# Fitting a helical minibinder to a CheY-like receiver

How do you get a small protein to hold on to a surface that is already comfortable in water? Our target is a CheY-like receiver from Bacillales, and the site mixes charged side chains, stretches of loop and a little nonpolar surface. Any polar group that a binder covers gives up water and needs a suitable partner in return.

The target sequence: MAIAVVVNDEGIVTPIVEGTILRIIQQDHSVEDLRNPALDLTEGRRGATLRKAIELGATTFVAPPETFCELSYKKAQEEQISFINIPANQSFAQVAEQLKSGTIQQSNELPADEVVASAPVTK

The starting design, a helical minibinder of 91 residues: SDAEEEEENRRLRRFRRLVRQGGLTADEMYDILDRMNDAYELYKRRMRRARGAAARRLARVLAQLRALFRRLYRRYERARRRAARRERLQQ

Here is the predicted structure of the unmutated complex.
């Protein structure tokens, strides 16, 4: 049961397509960092990072606005991913502290206005 | 530019082949859809910056990508629903 988060080199939590590091937070609060798979792709960026996170055992994804598009959001829900919705530009240190203190909320949904419209998916 | 137009044509030809392919799993269909979505976003950004004939060309590329996406999405949804039914029957 692990939590996935994407961060940039400054330690800010970012959308999948903007960050450089995919970070996996384990139950014991240890972290494993990987190069964000989205960096190496011109196609399938959100899907690749989501798939890697799931392969590494993530059941939760930390999601500032625009982390998921409609297609990847639907896939995450199908894979039973929970979301930690946070404001844009929040530091990883802030998120990590909220996780340790148990004050962070998880949900099975994200605000609709924070999910990027995909090419012509009929809702 | 001529290079951009050739890239567009190559990518459309590739997606047409992938969408016509039989025997795809739901996961494979998802991967193709995800790739088409990124291409759609790229060409939409280019069209916003383009003028005249280039903008009209990109509008046609976007229309073709939308059509291919819808075709594959319908197949993907059927495959996903079949997988869900199989799981229920195994209970």

Nothing here is measured: the structures are predicted, and each effect on binding is a computational judgment of the modelled interface. A script chooses the edits, and each variant is built on the best design so far and compared with it.

## 1. R66E

We begin with R66E, which leaves predicted binding about where it was. The edit reverses a charge on the binder's third helix, but neither version settles convincingly on the target, so we have no contacts to compare. We keep the starting design.

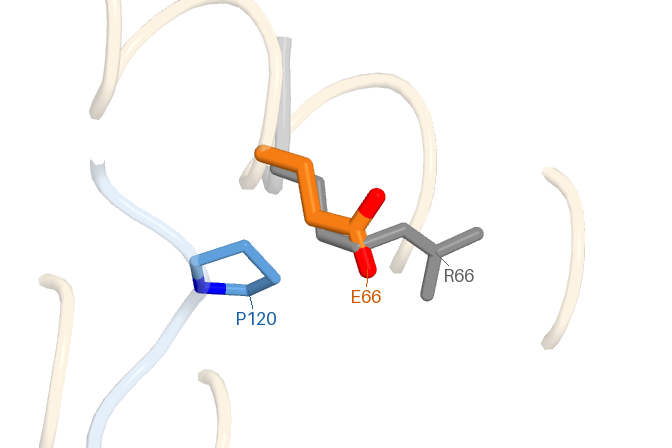
R66E beside target Pro120, with the old side chain gray, the new one orange and target residues blue, as in all the close-ups. Throughout, dashed lines are the polar contacts of just the one model drawn; only those that persist from model to model count as bonds in the text.

## 2. Y30F

With Y30F, on the second helix, the variant is expected to be a far stronger binder. A well-defined complex appears, in which binder Phe30 rests against target Gly47, Leu71, Ser72 and Lys75. The edit removes only a hydroxyl, so a reasonable inference is that this patch welcomes an aromatic ring but cannot accommodate a polar tip. We carry Y30F forward.

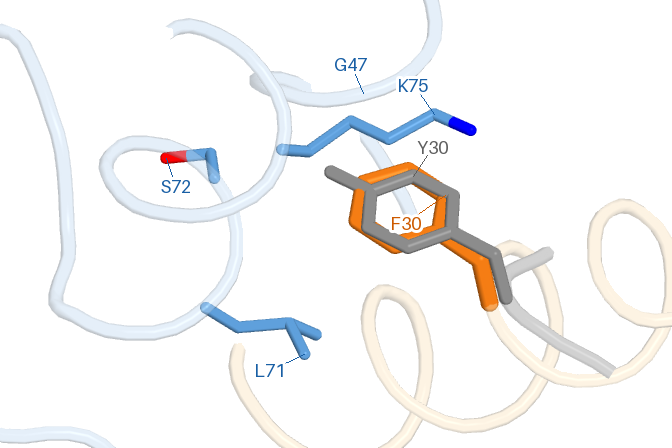
Y30F among target Gly47, Leu71, Ser72 and Lys75.

## 3. D38N

D38N gives what is expected to be a much weaker binder. On the binder's second helix, Asp38 lies against target Glu43 and Arg45, hydrogen-bonds to the backbone of Gly44 and Arg45, and forms a salt bridge with Arg45. With asparagine, the binder has no reliable placement. The two side chains are similar in size, which points to the lost charge and altered hydrogen bonding. Asp38 stays.

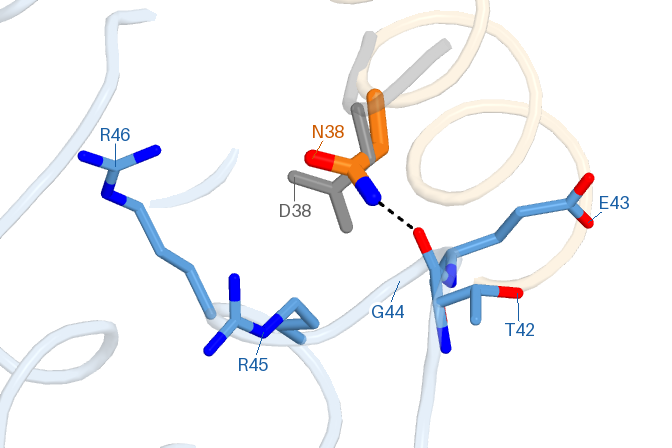
D38N with target residues Thr42 through Arg46.

## 4. D27E

Next comes D27E, and we expect a binder of about equal strength. Binder Asp27, early in the second helix, pairs with target Lys75. The longer glutamate keeps that salt bridge and also reaches target Arg51. An added ion pair need not help, perhaps because it scarcely repays the cost of displacing water. The edit is left behind.

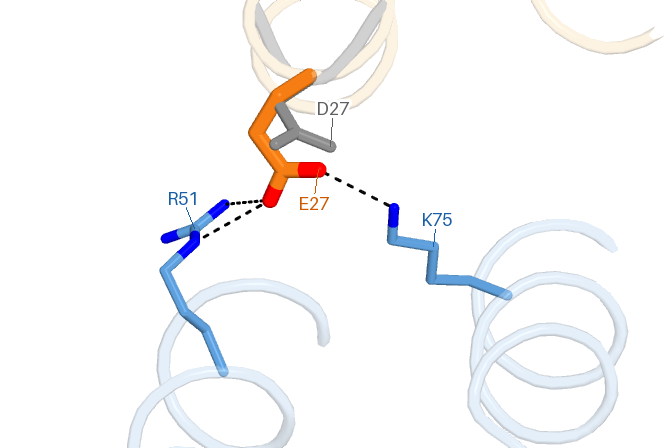
D27E with target Arg51 and Lys75.

## 5. D34M

The D34M variant is expected to be a far weaker binder. In the middle of the second helix, binder Asp34 sits against target Gly44 and hydrogen-bonds to the backbone of Gly47. Methionine is longer and a poor hydrogen-bond acceptor, which may be why the complex is no longer well defined. We keep the aspartate.

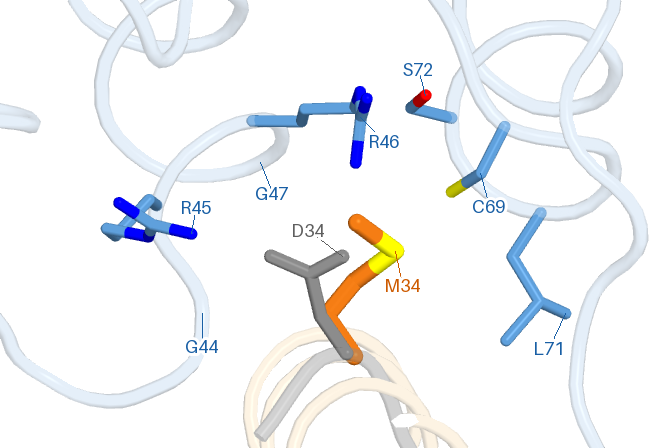
D34M near target Gly44, Gly47, Cys69, Leu71 and Ser72.

## 6. R85A

R85A makes essentially no difference to predicted binding. The position lies late in the binder's third helix, where neither arginine nor alanine keeps in contact with the target, so there is apparently little to lose or gain. The best design so far stands.

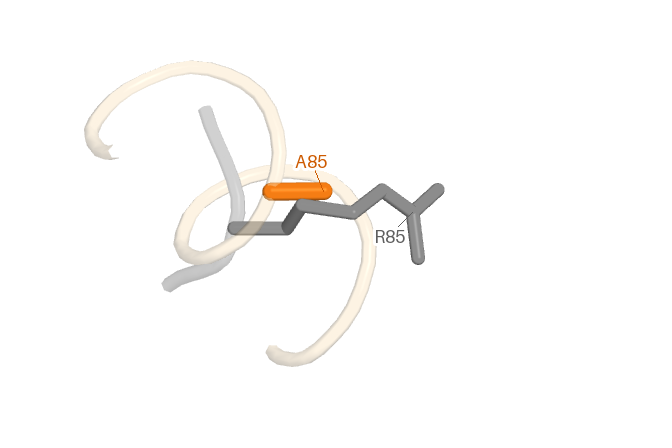
R85A, with no target residue near enough to draw.

## 7. A26S

A26S is expected to give a stronger binder. Neither alanine nor serine makes a lasting target contact from this spot early in the second helix, so the contacts do not explain the gain. Serine can stabilize the beginning of a helix, but here that is only a possibility. The edit is kept.

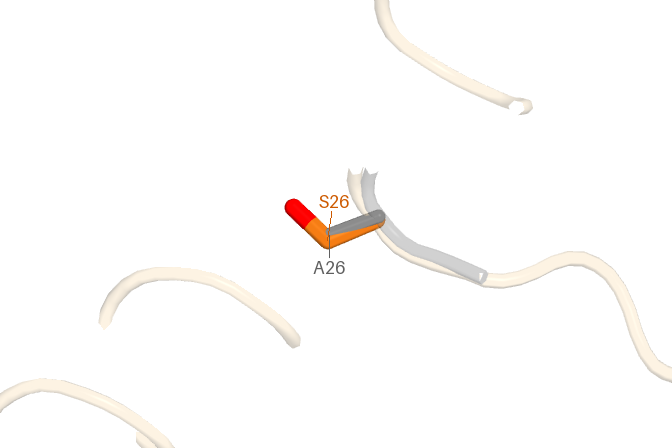
A26S, with no target residue within drawing range.

## 8. R14N

After R14N, we expect a weaker binder. Arg14 reaches from the binder's first helix to form a salt bridge with target Glu43. Asparagine, shorter and neutral, has no consistent contact with the target, and the missing ion pair is the likely cost. Arg14 is retained.

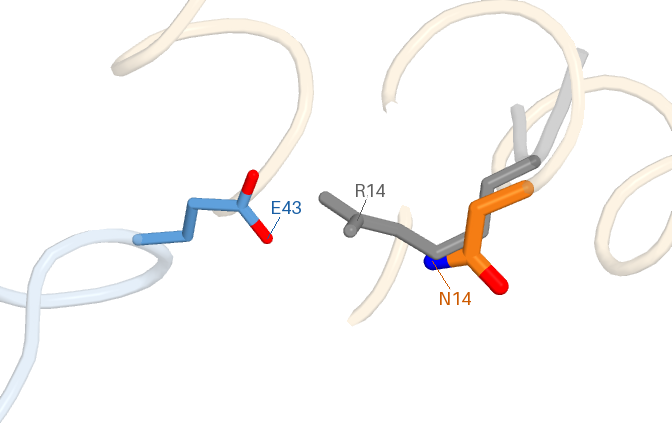
R14N beside target Glu43.

## 9. Y76F

For Y76F, the prediction is a much weaker binder. Tyr76, on the binder's third helix, only grazes target Leu71, Lys75 and Glu78. Phenylalanine brushes target Lys74 instead, while binder Phe69 gains contact with target Val121. These small shifts do not account for so large a loss. We stay with tyrosine.

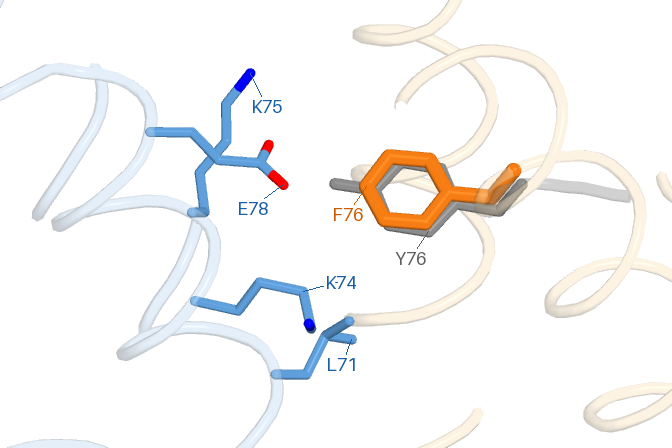
Y76F with target Leu71, Lys74, Lys75 and Glu78.

## 10. F30E, D31E, N37I and Y40F

Now F30E, D31E, N37I and Y40F arrive together on the second helix, and the variant is expected to be a far weaker binder. Beforehand, binder Phe30 covers the patch around target Leu71, and binder Asp31 pairs with target Arg51. Binder Asn37 touches target Ser118 and hydrogen-bonds to the backbone of Ala119, on which binder Tyr40 also rests.

Afterward, no convincing complex remains. Putting a charge where the ring sat is a plausible culprit, but we cannot separate the edits. None is kept.

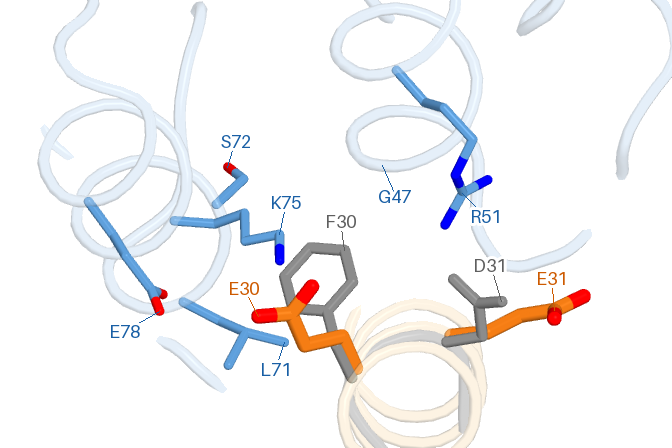
F30E and D31E, with the variant laid onto the earlier design's pose, near target Gly47, Arg51, Leu71 and Lys75.

## 11. R35G, Y40L, E41L and Y76V

Combining R35G, Y40L, E41L and Y76V is expected to produce a much weaker binder. In the best design so far, binder Arg35 and Glu41 form salt bridges with target Glu43 and Arg46, respectively. Binder Tyr40 lies on target Ala119, and binder Tyr76 skims the target around Lys75. The variant cannot be placed with confidence. Lost charges, smaller side chains and a helix-loosening glycine could all contribute, and the whole set is dropped.

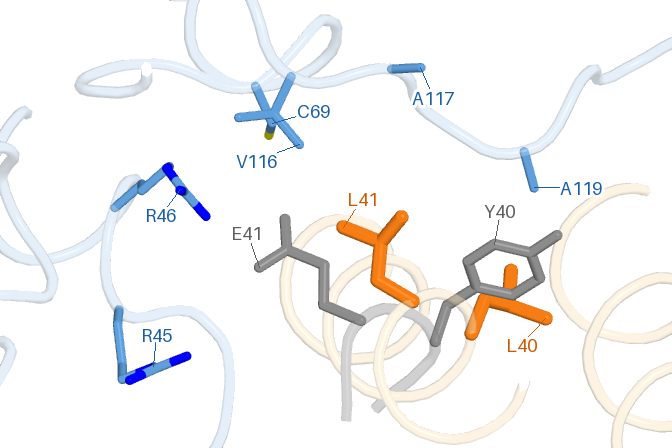
E41L and Y40L near target Arg45, Arg46, Val116 and Ala119.

## 12. F69Y

F69Y yields a variant expected to be a stronger binder. From the third helix, binder Phe69 contacts target Ala119 and Pro120, whereas tyrosine lies against Ser118, Ala119 and Val121. Elsewhere, binder Arg11 settles against target Glu43, and binder Arg70 against target Pro120. A ring with a polar tip may suit this loop, which mixes small nonpolar side chains with polar groups. Tyr69 goes forward.

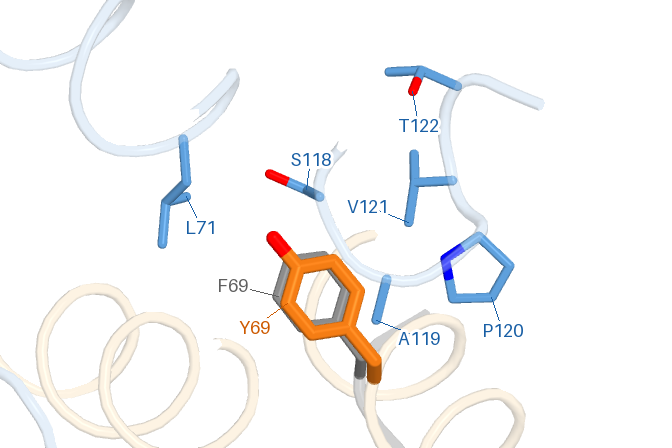
F69Y with target Leu71 and Ser118 through Thr122.

## 13. R35Q, A39R, R66E and A83E

With R35Q, A39R, R66E and A83E together, we expect a stronger binder. Binder Gln35 still touches target Glu43 but gives up the salt bridge. One helical turn along, binder Arg39 now leans on that glutamate and pairs with its charge, where alanine had no regular contact. On the third helix, binder position 66 stays against target Pro120, and binder position 83 still has no steady partner.

Meanwhile, binder Tyr40 gains target Ser118 and Pro120, binder Glu41 gains target Val116, and binder Arg70 leaves target Pro120. Relocating the positive charge may seat the helix better, though no single edit can take the credit. All four are kept.

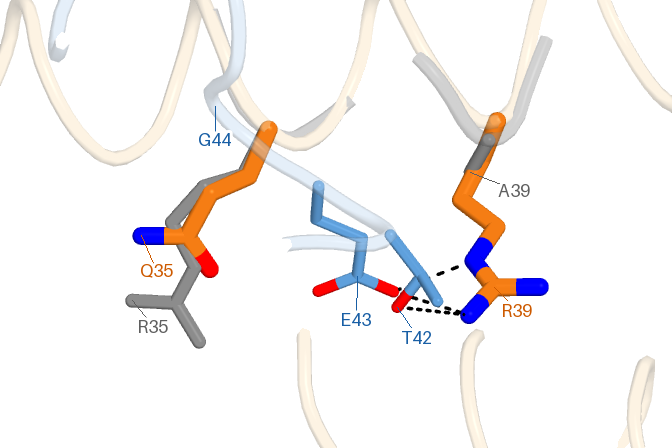
R35Q and A39R beside target Thr42, Glu43 and Gly44.

## 14. D27N

The D27N variant is expected to be neither a stronger nor a weaker binder. The salt bridge from binder Asp27 to target Lys75 becomes a hydrogen bond. Since glutamate is also tolerated, this position seems to demand neither an exact length nor a charge. Asp27 remains.

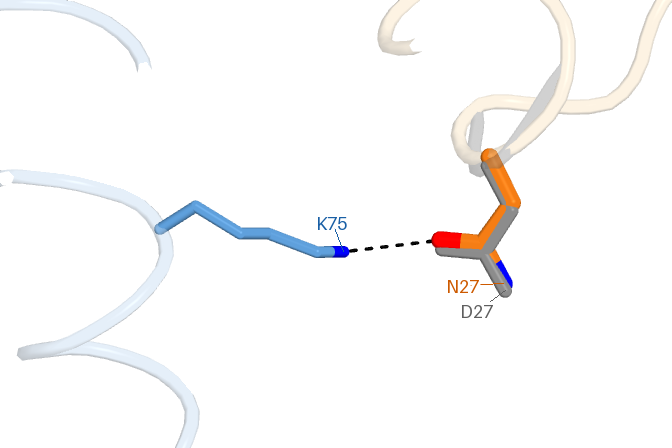
D27N beside target Lys75.

## 15. D34L

D34L is expected to make a far weaker binder. Leucine fits against target Gly47, Leu71 and Ser72, but loses aspartate's contact with Gly44 and its hydrogen bond to the Gly47 backbone. Binder Phe30 comes away from target Gly47 and Ser72, and binder Leu33 from target Leu71. New contacts from binder Tyr69 to target Leu71, and from binder Tyr76 to target Glu78, do not compensate.

Leucine may crowd its neighbors, and the methionine result suggests that the backbone hydrogen bond matters too. We keep Asp34.

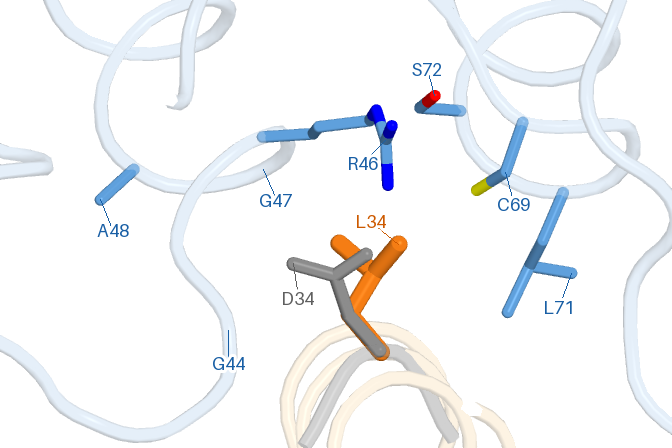
D34L among target Gly44, Gly47, Leu71 and Ser72.

## 16. F30V

From F30V we expect a much weaker binder. Binder Phe30 spans target Gly47, Leu71, Ser72 and Lys75, and with valine there is no dependable docking arrangement. Being nonpolar is apparently not enough: a short, branched side chain probably cannot cover what the flat ring covers. Phenylalanine stays.

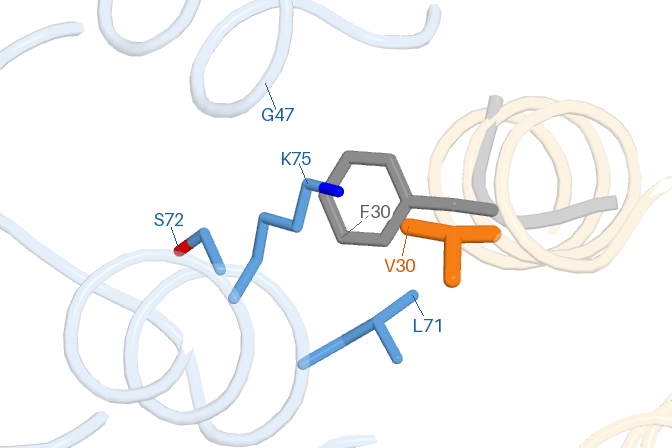
F30V with target Gly47, Leu71, Ser72 and Lys75.

## 17. D31F, N37F, D38N and E41A

The variant carrying D31F, N37F, D38N and E41A is expected to be a far weaker binder. It removes the binder charges that pair with target Arg51, Arg45 and Arg46, along with the hydrogen bonds from binder Asn37 to target Ser118 and Ala119. No clear binding mode survives. D38N alone has that effect in an earlier design, so we learn little about the other edits. We take none forward.

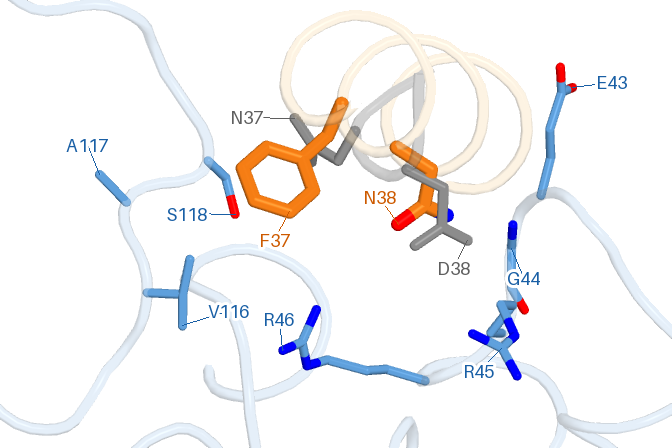
D38N and N37F near target Glu43 through Arg46 and Val116 through Ser118.

## 18. R11N, D31E, Q35E and N37G

Take R11N, D31E, Q35E and N37G together, and the prediction is a much weaker binder. Binder Asn11 only brushes target Glu43, where arginine formed a salt bridge, and binder Glu35 puts a negative charge beside that same glutamate. Binder Gly37 loses the hydrogen bonds to target Ser118 and Ala119, while binder Glu31 preserves the pairing with target Arg51.

Binder Tyr40, Glu41 and Arg70 also lose target Ser118, Val116 and Val121, respectively. The hold on both target loops seems to loosen, though we cannot apportion the blame. These edits are set aside.

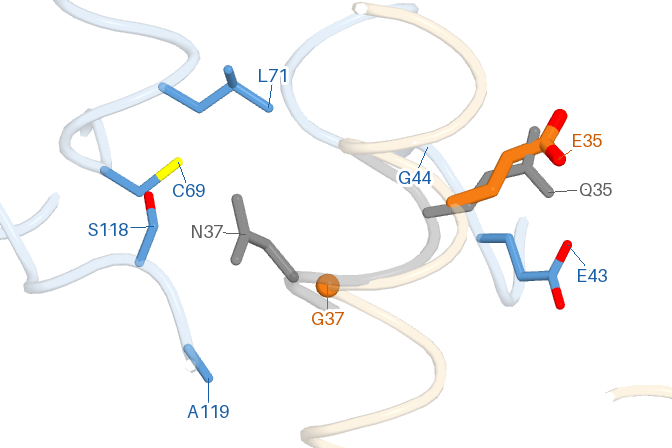
N37G and Q35E with target Glu43, Gly44, Ser118 and Ala119.

## 19. E77Q

With E77Q, predicted binding is about unchanged. On the third helix, binder Glu77 forms a salt bridge with target Lys74, whereas glutamine just skims Lys74 and Glu78. Binder Arg80 also stops resting on target Glu78 and trades one like-charged neighbor, target Lys74, for another, Lys75. This part of the interface appears adaptable. We keep Glu77.

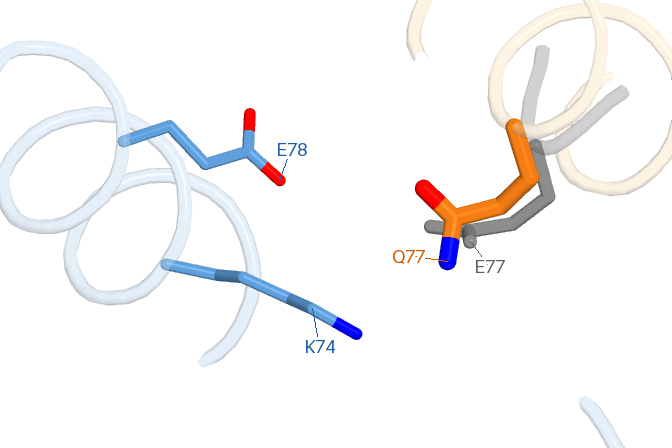
E77Q beside target Lys74 and Glu78.

## The resulting design

The best design overall is variant 13, which carries A26S, Y30F, R35Q, A39R, R66E, F69Y and A83E. Its interface is confidently predicted, and it is expected to be a far stronger binder than the starting design.

Its sequence: SDAEEEEENRRLRRFRRLVRQGGLTSDEMFDILDQMNDRYELYKRRMRRARGAAARRLARVLAQLEALYRRLYRRYERARRREARRERLQQ

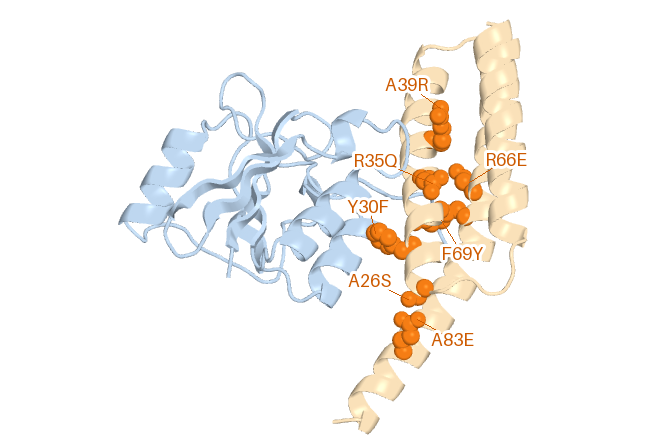
The whole final complex, with the target pale blue, the binder pale orange and side chains that differ from the start as orange spheres.

## What this target wants from a binder

The predictions favor an interface built around the binder's second helix. At position 30 they favor a plain aromatic ring over target Gly47, Leu71, Ser72 and Lys75, with phenylalanine far ahead of tyrosine or valine. At binder positions 34 and 38 they favor aspartates, which hydrogen-bond to the target backbone at Gly44, Arg45 and Gly47, with binder Asp38 also pairing with target Arg45.

Around that core, the favored design offers target Glu43 positive charge through binder Arg11, Arg14 and Arg39, of which only Arg14 is tested alone. Binder Asp31 and Glu41 meet target arginines, and binder Asn37 and Tyr40 meet the target loop around Ala119, although these four are changed only in groups. On the third helix, tyrosine is preferred to phenylalanine at binder position 69, against that loop. Binder Tyr76 and Ser26 are favored too, for reasons the contacts leave open, while positions 27, 77 and 85 tolerate the substitutions tried.

What should you avoid? The predictions argue against shrinking the binder's Phe30 or giving it a polar tip, replacing Asp34 with a greasy side chain, neutralizing Asp38, and removing the charge that Arg14 presents to target Glu43.